# Edits to a minibinder against tRNA pseudouridine synthase B

The target was tRNA pseudouridine synthase B from Pseudomonadota.

Target sequence: MAKRRGQPLDGVLLLDKPVGLSSNHALQRAKRTLDAAKAGHTGTLDPFATGLLLCCMGRATKISGAMLNADKTYRATLQFGEETDSGDLTGNIVARAPEDFPGVEEANLREVLSRFQGSIEQIPPMYSALKRDGKPLYEYARAGIELERPPRRVMIYRIELLSFTGHQAEIDVACSKGTYIRTLAQDIGRALGCYAHLFALRRTQVGPFSLDRAVTLDALQAMTDPKAALLALNELPAGLLPAT

Starting binder sequence: MKEFEKKYEAKDEAEFLEILNELYEFFEELEEEGDEQKYRIVIKLKTPNVSFEIVITGNSREEILEALDILMQMNDEMDVEELAEVLEIMRENR

The predicted pose of the binder on its target:
Amino acid sequence: MAKRRGQPLDGVLLLDKPVGLSSNHALQRAKRTLDAAKAGHTGTLDPFATGLLLCCMGRATKISGAMLNADKTYRATLQFGEETDSGDLTGNIVARAPEDFPGVEEANLREVLSRFQGSIEQIPPMYSALKRDGKPLYEYARAGIELERPPRRVMIYRIELLSFTGHQAEIDVACSKGTYIRTLAQDIGRALGCYAHLFALRRTQVGPFSLDRAVTLDALQAMTDPKAALLALNELPAGLLPAT
Amino acid sequence: MKEFEKKYEAKDEAEFLEILNELYEFFEELEEEGDEQKYRIVIKLKTPNVSFEIVITGNSREEILEALDILMQMNDEMDVEELAEVLEIMRENR
Repeated sequence: MAKRRGQPLDGVLLLDKPVGLSSNHALQRAKRTLDAAKAGHTGTLDPFATGLLLCCMGRATKISGAMLNADKTYRATLQFGEETDSGDLTGNIVARAPEDFPGVEEANLREVLSRFQGSIEQIPPMYSALKRDGKPLYEYARAGIELERPPRRVMIYRIELLSFTGHQAEIDVACSKGTYIRTLAQDIGRALGCYAHLFALRRTQVGPFSLDRAVTLDALQAMTDPKAALLALNELPAGLLPAT
Repeated sequence: MKEFEKKYEAKDEAEFLEILNELYEFFEELEEEGDEQKYRIVIKLKTPNVSFEIVITGNSREEILEALDILMQMNDEMDVEELAEVLEIMRENR
């Protein structure tokens, strides 16, 4: 049995997670660099995604539930013309725009985006275990079981077009917890008649926290004193820490 | 054969996430001995609307870490009631 190692640090690291790492791998690298005894994150970012991951150290781990439930903001890049089974570029193509599709026009894109602002319904994506190795690693999961989930409502507070190249669009999306940006991309593509998937996804805000004070893993490792990157408990917005 | 069992209770998503984070940290730092490991983790979720158990088993720390990653992603994307429904359907289709 390993015993807990590292220093009893308290605080929040605003980590700008690089592409290619899972949230937990990124957290563990940050924890190791800080030499922290206890750490946790407040909500996942897929390896495909980049951006804000809240890495809570010590007593700050108590904000995890609040941040899991917090509103979030994303910068998403949509690729038009193809839909994938995952909803992003890592999946297999399952639909393509008709060959005679005239192309996406910016005015039409702006009109379609406006339809998604406010309270919308999403059908949550299905969950499945890894098909190739097939075996569930835990008793409750079933390899290869695809479960359709009922529609639910989420809130899109803002959806703004940041840039458009005809084949891709960058959008800024502020949304409630449980919003699936992959599903949003697919729904936008279907509304345009051409299909779409996420080409890139970057989380820019979680509740009161943004990328403004975020550091990369490389930057953290280059600091003489990495603890300086932590937001202290008294720097956190009032009311996030539970009363003692 | 060495059997490890840990049991937890959570009343909501926040407590569930705290347990998952703590378990991930524990298994990440775990030093295994020998070739035959048997891990069993039981997490009872009991909210006003739902009560169920999640049982995670594995034969290595890596298997448990992978299961925890999946569970944390599900918890991020579902509320507790949805999670209970999905897991119960999966159990019934075992």

All structures and changes in binding described here came from computation, not experiment.

1. The first mutant combined Ala14Arg in binder helix 1 with Met72Leu in helix 2. Ala14 had grazed target Gly65, and Met72 had rested against target His41. The mutant ranked far lower than the starting design, which remained the incumbent. No reliable bound arrangement emerged. A long, charged arginine may not have fitted beside Gly65, but the effects of the two edits could not be separated.

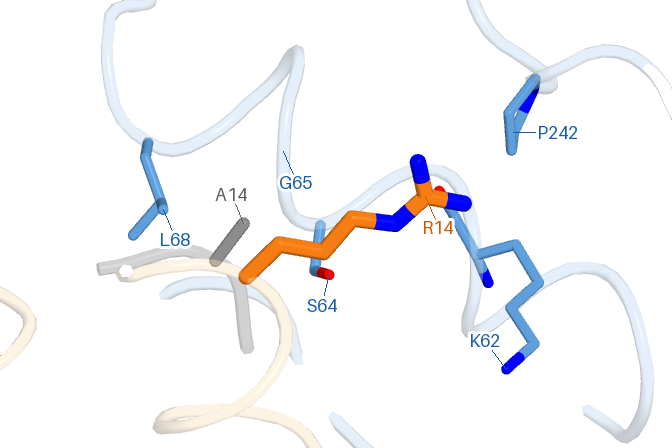
Ala14Arg near target Ser64, Gly65 and Leu68, with the old side chain in gray, the new one in orange and target residues in blue. Only one of the repeated predictions is pictured each time, with dashes for its possible hydrogen bonds; the discussion ignores those that don't recur across predictions.

2. Glu63Asp shortened an acidic helix 2 residue that lay against target Leu137. The ranking was essentially unchanged, and the incumbent stayed. Asp63 kept that contact and formed a salt bridge with target Arg132. Exposed ion pairs compete with water, which may explain why this one added little.

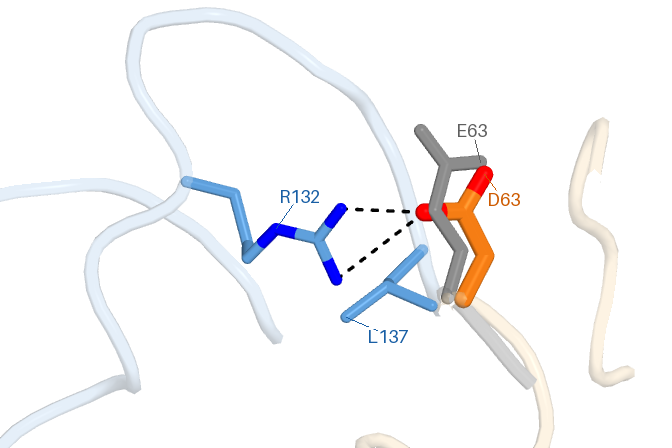
Glu63Asp with target Arg132 and Leu137.

3. Glu18Asp in helix 1 was paired with Glu77Gln in helix 2. Glu18 had formed a salt bridge with target Lys62. Glu77 had sat near the like-charged target Asp46, hydrogen bonding to target Tyr127 and, through its backbone, to Arg152 and Tyr180. The mutant ranked level with the incumbent and was not kept. Asp18 lost the salt bridge, Gln77 retained only the Arg152 bond and packing against Tyr180, and binder Met72 left target His41. Either the lost contacts mattered little, or relief of charge repulsion offset them.

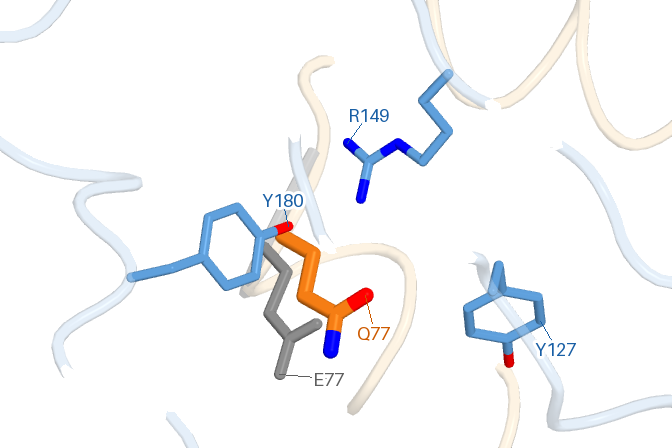
Glu77Gln with target Tyr127, Arg149 and Tyr180.

4. This mutant carried Asp76Leu in helix 2 and Arg94Glu at the C-terminus. Asp76 had hydrogen bonded to target Thr44 and lain against Gly43 and Leu68, whereas Arg94 had only brushed target Glu139. The pair was expected to hurt binding and was dropped. Leu76 touched Thr44 without a hydrogen bond, Glu94 had no lasting partner, and the binder shifted, gaining packing elsewhere. Loss of the polar bond was a plausible cause, although neither edit was tested alone.

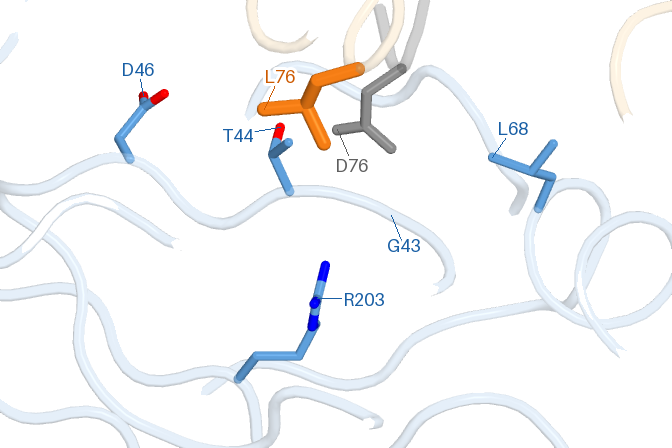
Asp76Leu with target Gly43, Thr44 and Leu68.

5. Leu30Ala trimmed a loop residue in marginal contact with target Ala2, and Met90Tyr replaced a helix 3 residue packed against target Tyr140 and Ala141. Predicted binding hardly moved, so the incumbent stood. Neither new side chain held a steady contact, suggesting that the original ones were dispensable.

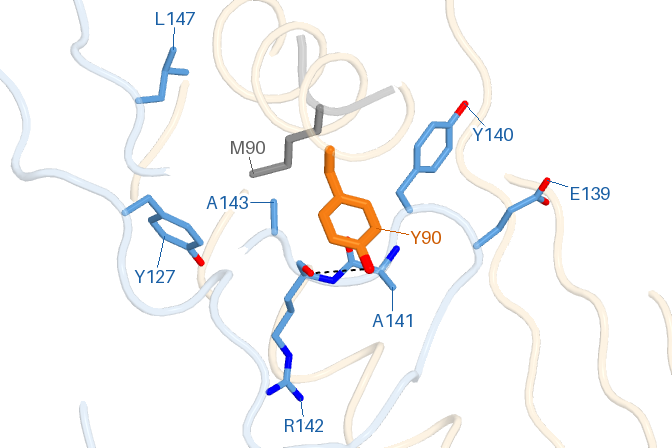
Met90Tyr with target Tyr127, Tyr140 and Ala141.

6. Glu66Gln removed the charge from a helix 2 residue that just reached target Leu130. The mutant ranked about the same and was set aside. Gln66 made no persistent contact, as would fit a position at the margin of the interface.

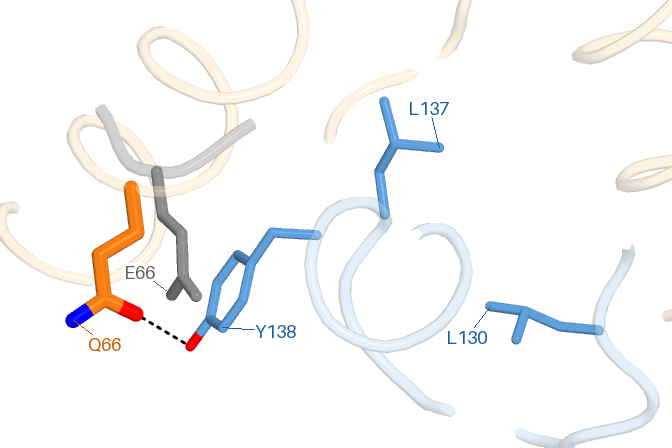
Glu66Gln with target Leu130, Leu137 and Tyr138.

7. Ala14Met, as a single edit, lengthened the helix 1 side chain that grazed target Gly65. It ranked lower, and the incumbent was retained. Met14 did pack against Gly65, so more contact was no guarantee of a better fit. Glycine leaves the target backbone exposed, and a bulky neighbor may have hindered close approach of the helices.

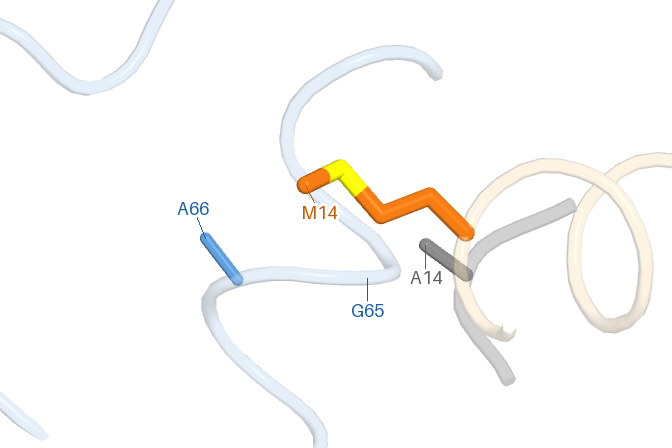
Ala14Met with target Gly65 and Ala66.

8. Tyr24His in helix 1 accompanied Glu77Arg in helix 2. Binder Tyr24 had lain across target Asn24 and Gln28, while Glu77 had bonded to target Tyr127, Arg152 and Tyr180 close to Asp46. Together the edits were expected to hurt binding greatly, and both were discarded. The binder could not be placed with confidence, leaving no contacts to explain the result. Arginine might have complemented Asp46, but its bulk, the nearby positive Arg152 or loss of the larger tyrosine ring could have outweighed that.

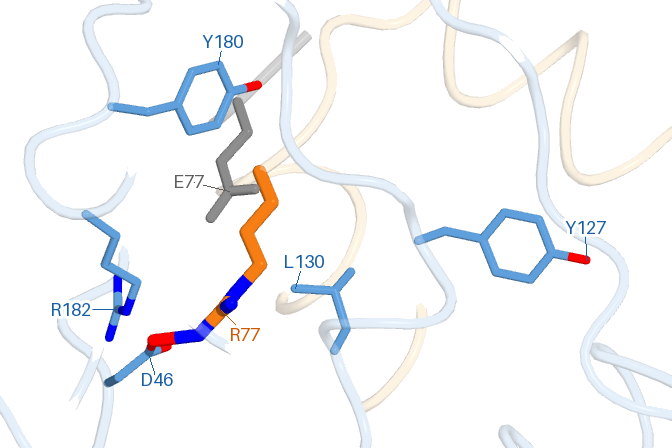
Glu77Arg with target Asp46, Tyr127, Tyr180 and Arg182.

9. Ala14Gly removed the methyl group from the helix 1 residue beside target Gly65. This mutant ranked higher and became the incumbent. Gly14 still only skimmed Gly65, but the binder shifted and its Met72 no longer packed against target His41. Glycine usually destabilizes a helix, so room for a better seating probably repaid that cost. This reading also fitted the lower ranks of the methionine and arginine mutants.

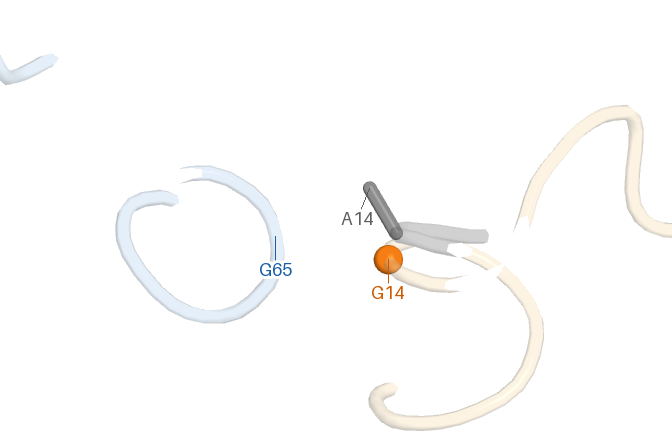
Ala14Gly with target Gly65.

10. Asn21Leu in helix 1 was combined with Ala67Val in helix 2. Asn21 had rested on target Gly40 and hydrogen bonded to the backbone of His41, and Ala67 had touched target Leu137. The mutant ranked far lower and was rejected. In a shifted pose, Leu21 packed against Gly40 and His41, and Val67 against target Leu137 and Tyr138. Leucine's side chain cannot satisfy a polar backbone group, which may account for the drop, though the branched valine could also have disturbed its helix.

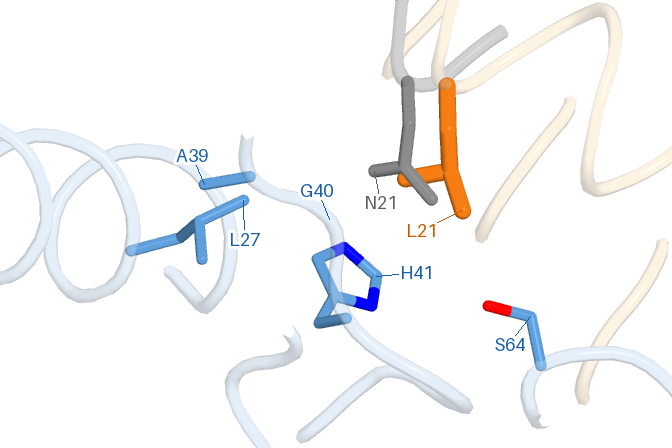
Asn21Leu with target Ala39, Gly40 and His41.

11. Glu25Asn and Glu28Tyr replaced two acids on helix 1. Glu25 had formed salt bridges with target Arg4 and Lys31, touched Lys38 and bonded to the Ala39 backbone; Glu28 had leaned on target Gln28. The pair was expected to help binding and was carried forward. Asn25 gave up the salt bridges but kept the Ala39 bond and Lys31 packing, and it added a hydrogen bond to Gln28, against which Tyr28 also lay. Elsewhere, binder Glu77 and Met90 gained contacts with target Arg149 and Tyr140, respectively, while binder Met78 left target Tyr127. A short amide and a broad ring may have suited the surface around Gln28, but their separate shares were unknown.

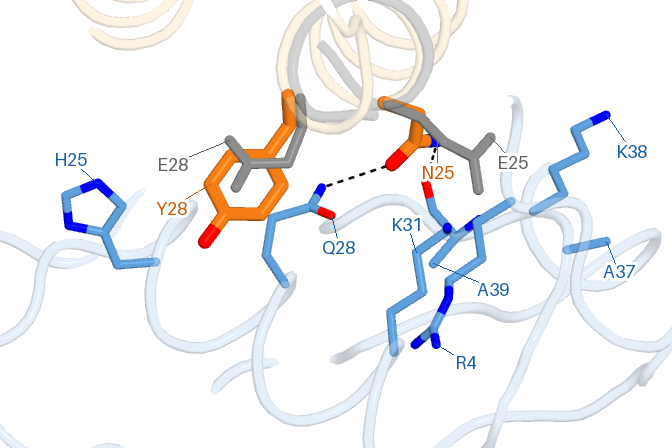
Glu25Asn and Glu28Tyr with target Arg4, Gln28, Lys31 and Ala39.

12. Met72Gln put an amide at a helix 2 position loosely touching target Asn24, His41 and Thr44. No appreciable change in rank followed, and methionine was retained. Gln72 hydrogen bonded to Asn24 and salt bridges formed with target Arg4 and Arg5, while binder Leu17 lost its packing with target Leu68. These gains and losses may have balanced.

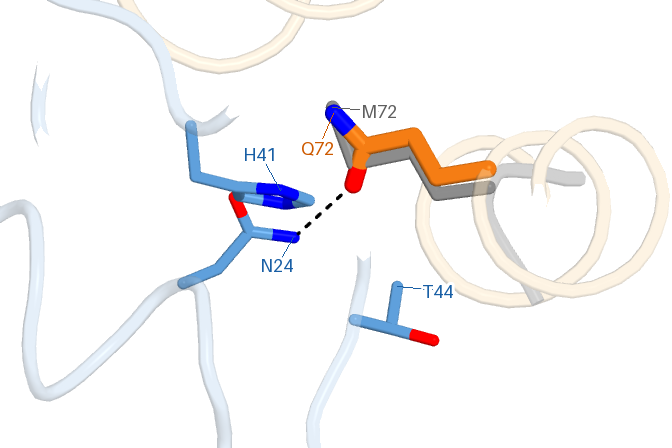
Met72Gln with target Asn24, His41 and Thr44.

13. Asn75Leu and Asp76Ser altered neighbors near the end of helix 2. Asn75 had scarcely reached target Leu68, and Asp76 had contacted target Gly43 and Leu68 while bonding to Thr44. Ranking higher, the mutant replaced the incumbent. Leu75 packed against Leu68, and Ser76 lay against Gly43 and hydrogen bonded to the Thr44 backbone. The backbones of binder Leu75 and Met78 bonded to target Lys177, and binder Glu18 engaged target Thr61, although binder Glu13 and Glu77 lost contacts with target Leu68 and Arg149. The pair plausibly divided the work between nonpolar packing and a bond to Thr44, which Leu76 had lacked.

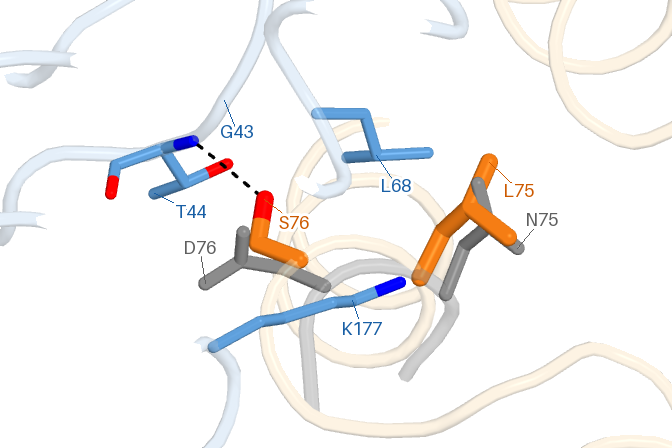
Asn75Leu and Asp76Ser with target Gly43, Thr44, Leu68 and Lys177.

14. Glu77Asn shortened and neutralized the helix 2 residue that lay against target Tyr180 and bonded through its backbone to Arg152. It was expected neither to help nor to hurt, and was not adopted. Asn77 preserved both contacts, implying, as glutamine had, that negative charge was unnecessary here.

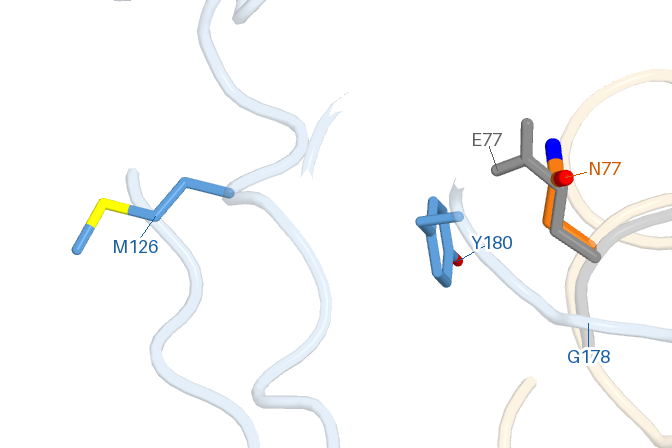
Glu77Asn with target Met126, Gly178 and Tyr180.

15. Asn93Leu changed a helix 3 residue resting on target Ile145. The mutant ranked alongside the incumbent, which was kept. Despite being nonpolar like its partner, Leu93 made only glancing contact with Ile145, so this end of the binder probably contributed little.

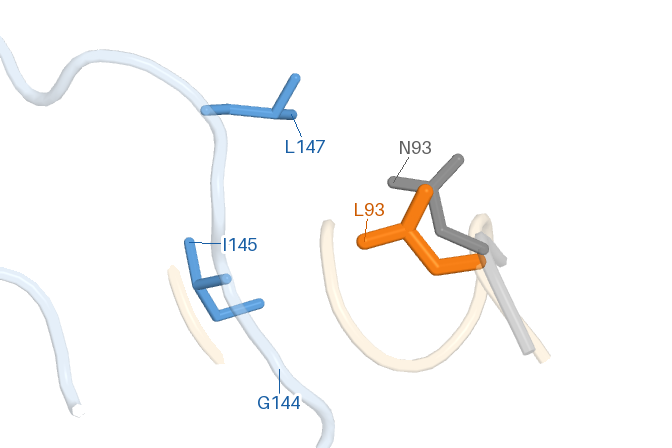
Asn93Leu with target Gly144, Ile145 and Leu147.

16. Glu85Asp shortened a helix 3 acid that had no stable partner on the target. The rank stayed much the same, and the edit was left out. Asp85 also lacked a partner, the likely reason that length made no difference.

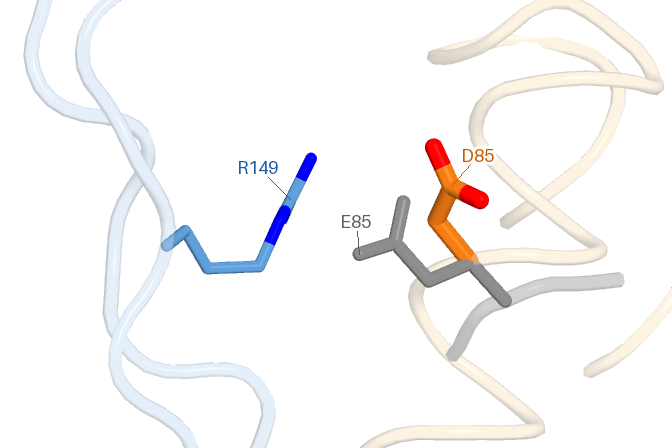
Glu85Asp with target Arg149.

The best design was mutant 13, carrying Ala14Gly, Glu25Asn, Glu28Tyr, Asn75Leu and Asp76Ser. It ranked far higher than the starting design, and its interface was predicted with confidence.

Final binder sequence: MKEFEKKYEAKDEGEFLEILNELYNFFYELEEEGDEQKYRIVIKLKTPNVSFEIVITGNSREEILEALDILMQMLSEMDVEELAEVLEIMRENR

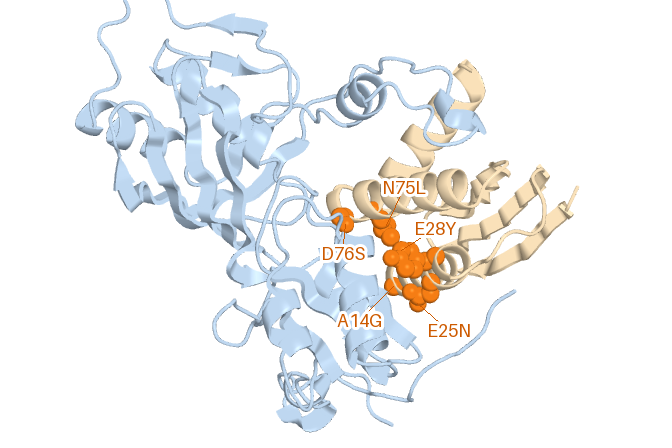
The final complex, with the target in pale blue, the binder in pale orange and side chains that differ from the start as orange spheres.

Overall, the predictions favored a binder whose first two helices offered short polar side chains to the target backbone, with packing alongside. On helix 1, this meant glycine at position 14 opposite target Gly65, asparagines at 21 and 25 bonding to target His41 and Ala39, and tyrosines at 24 and 28 against target Gln28. On helix 2, it meant nonpolar Leu75 against target Leu68 and small, hydrogen-bonding Ser76 at target Thr44. The preferences at 25 and 28, and at 75 and 76, were established only as pairs. Binder position 77 accepted glutamate or a neutral amide, and the edits at 63, 66 and along helix 3 made little difference. The predictions argued against bulk at position 14 and, less certainly because the edits were paired, against leucine at 21 or 76 and arginine at 77.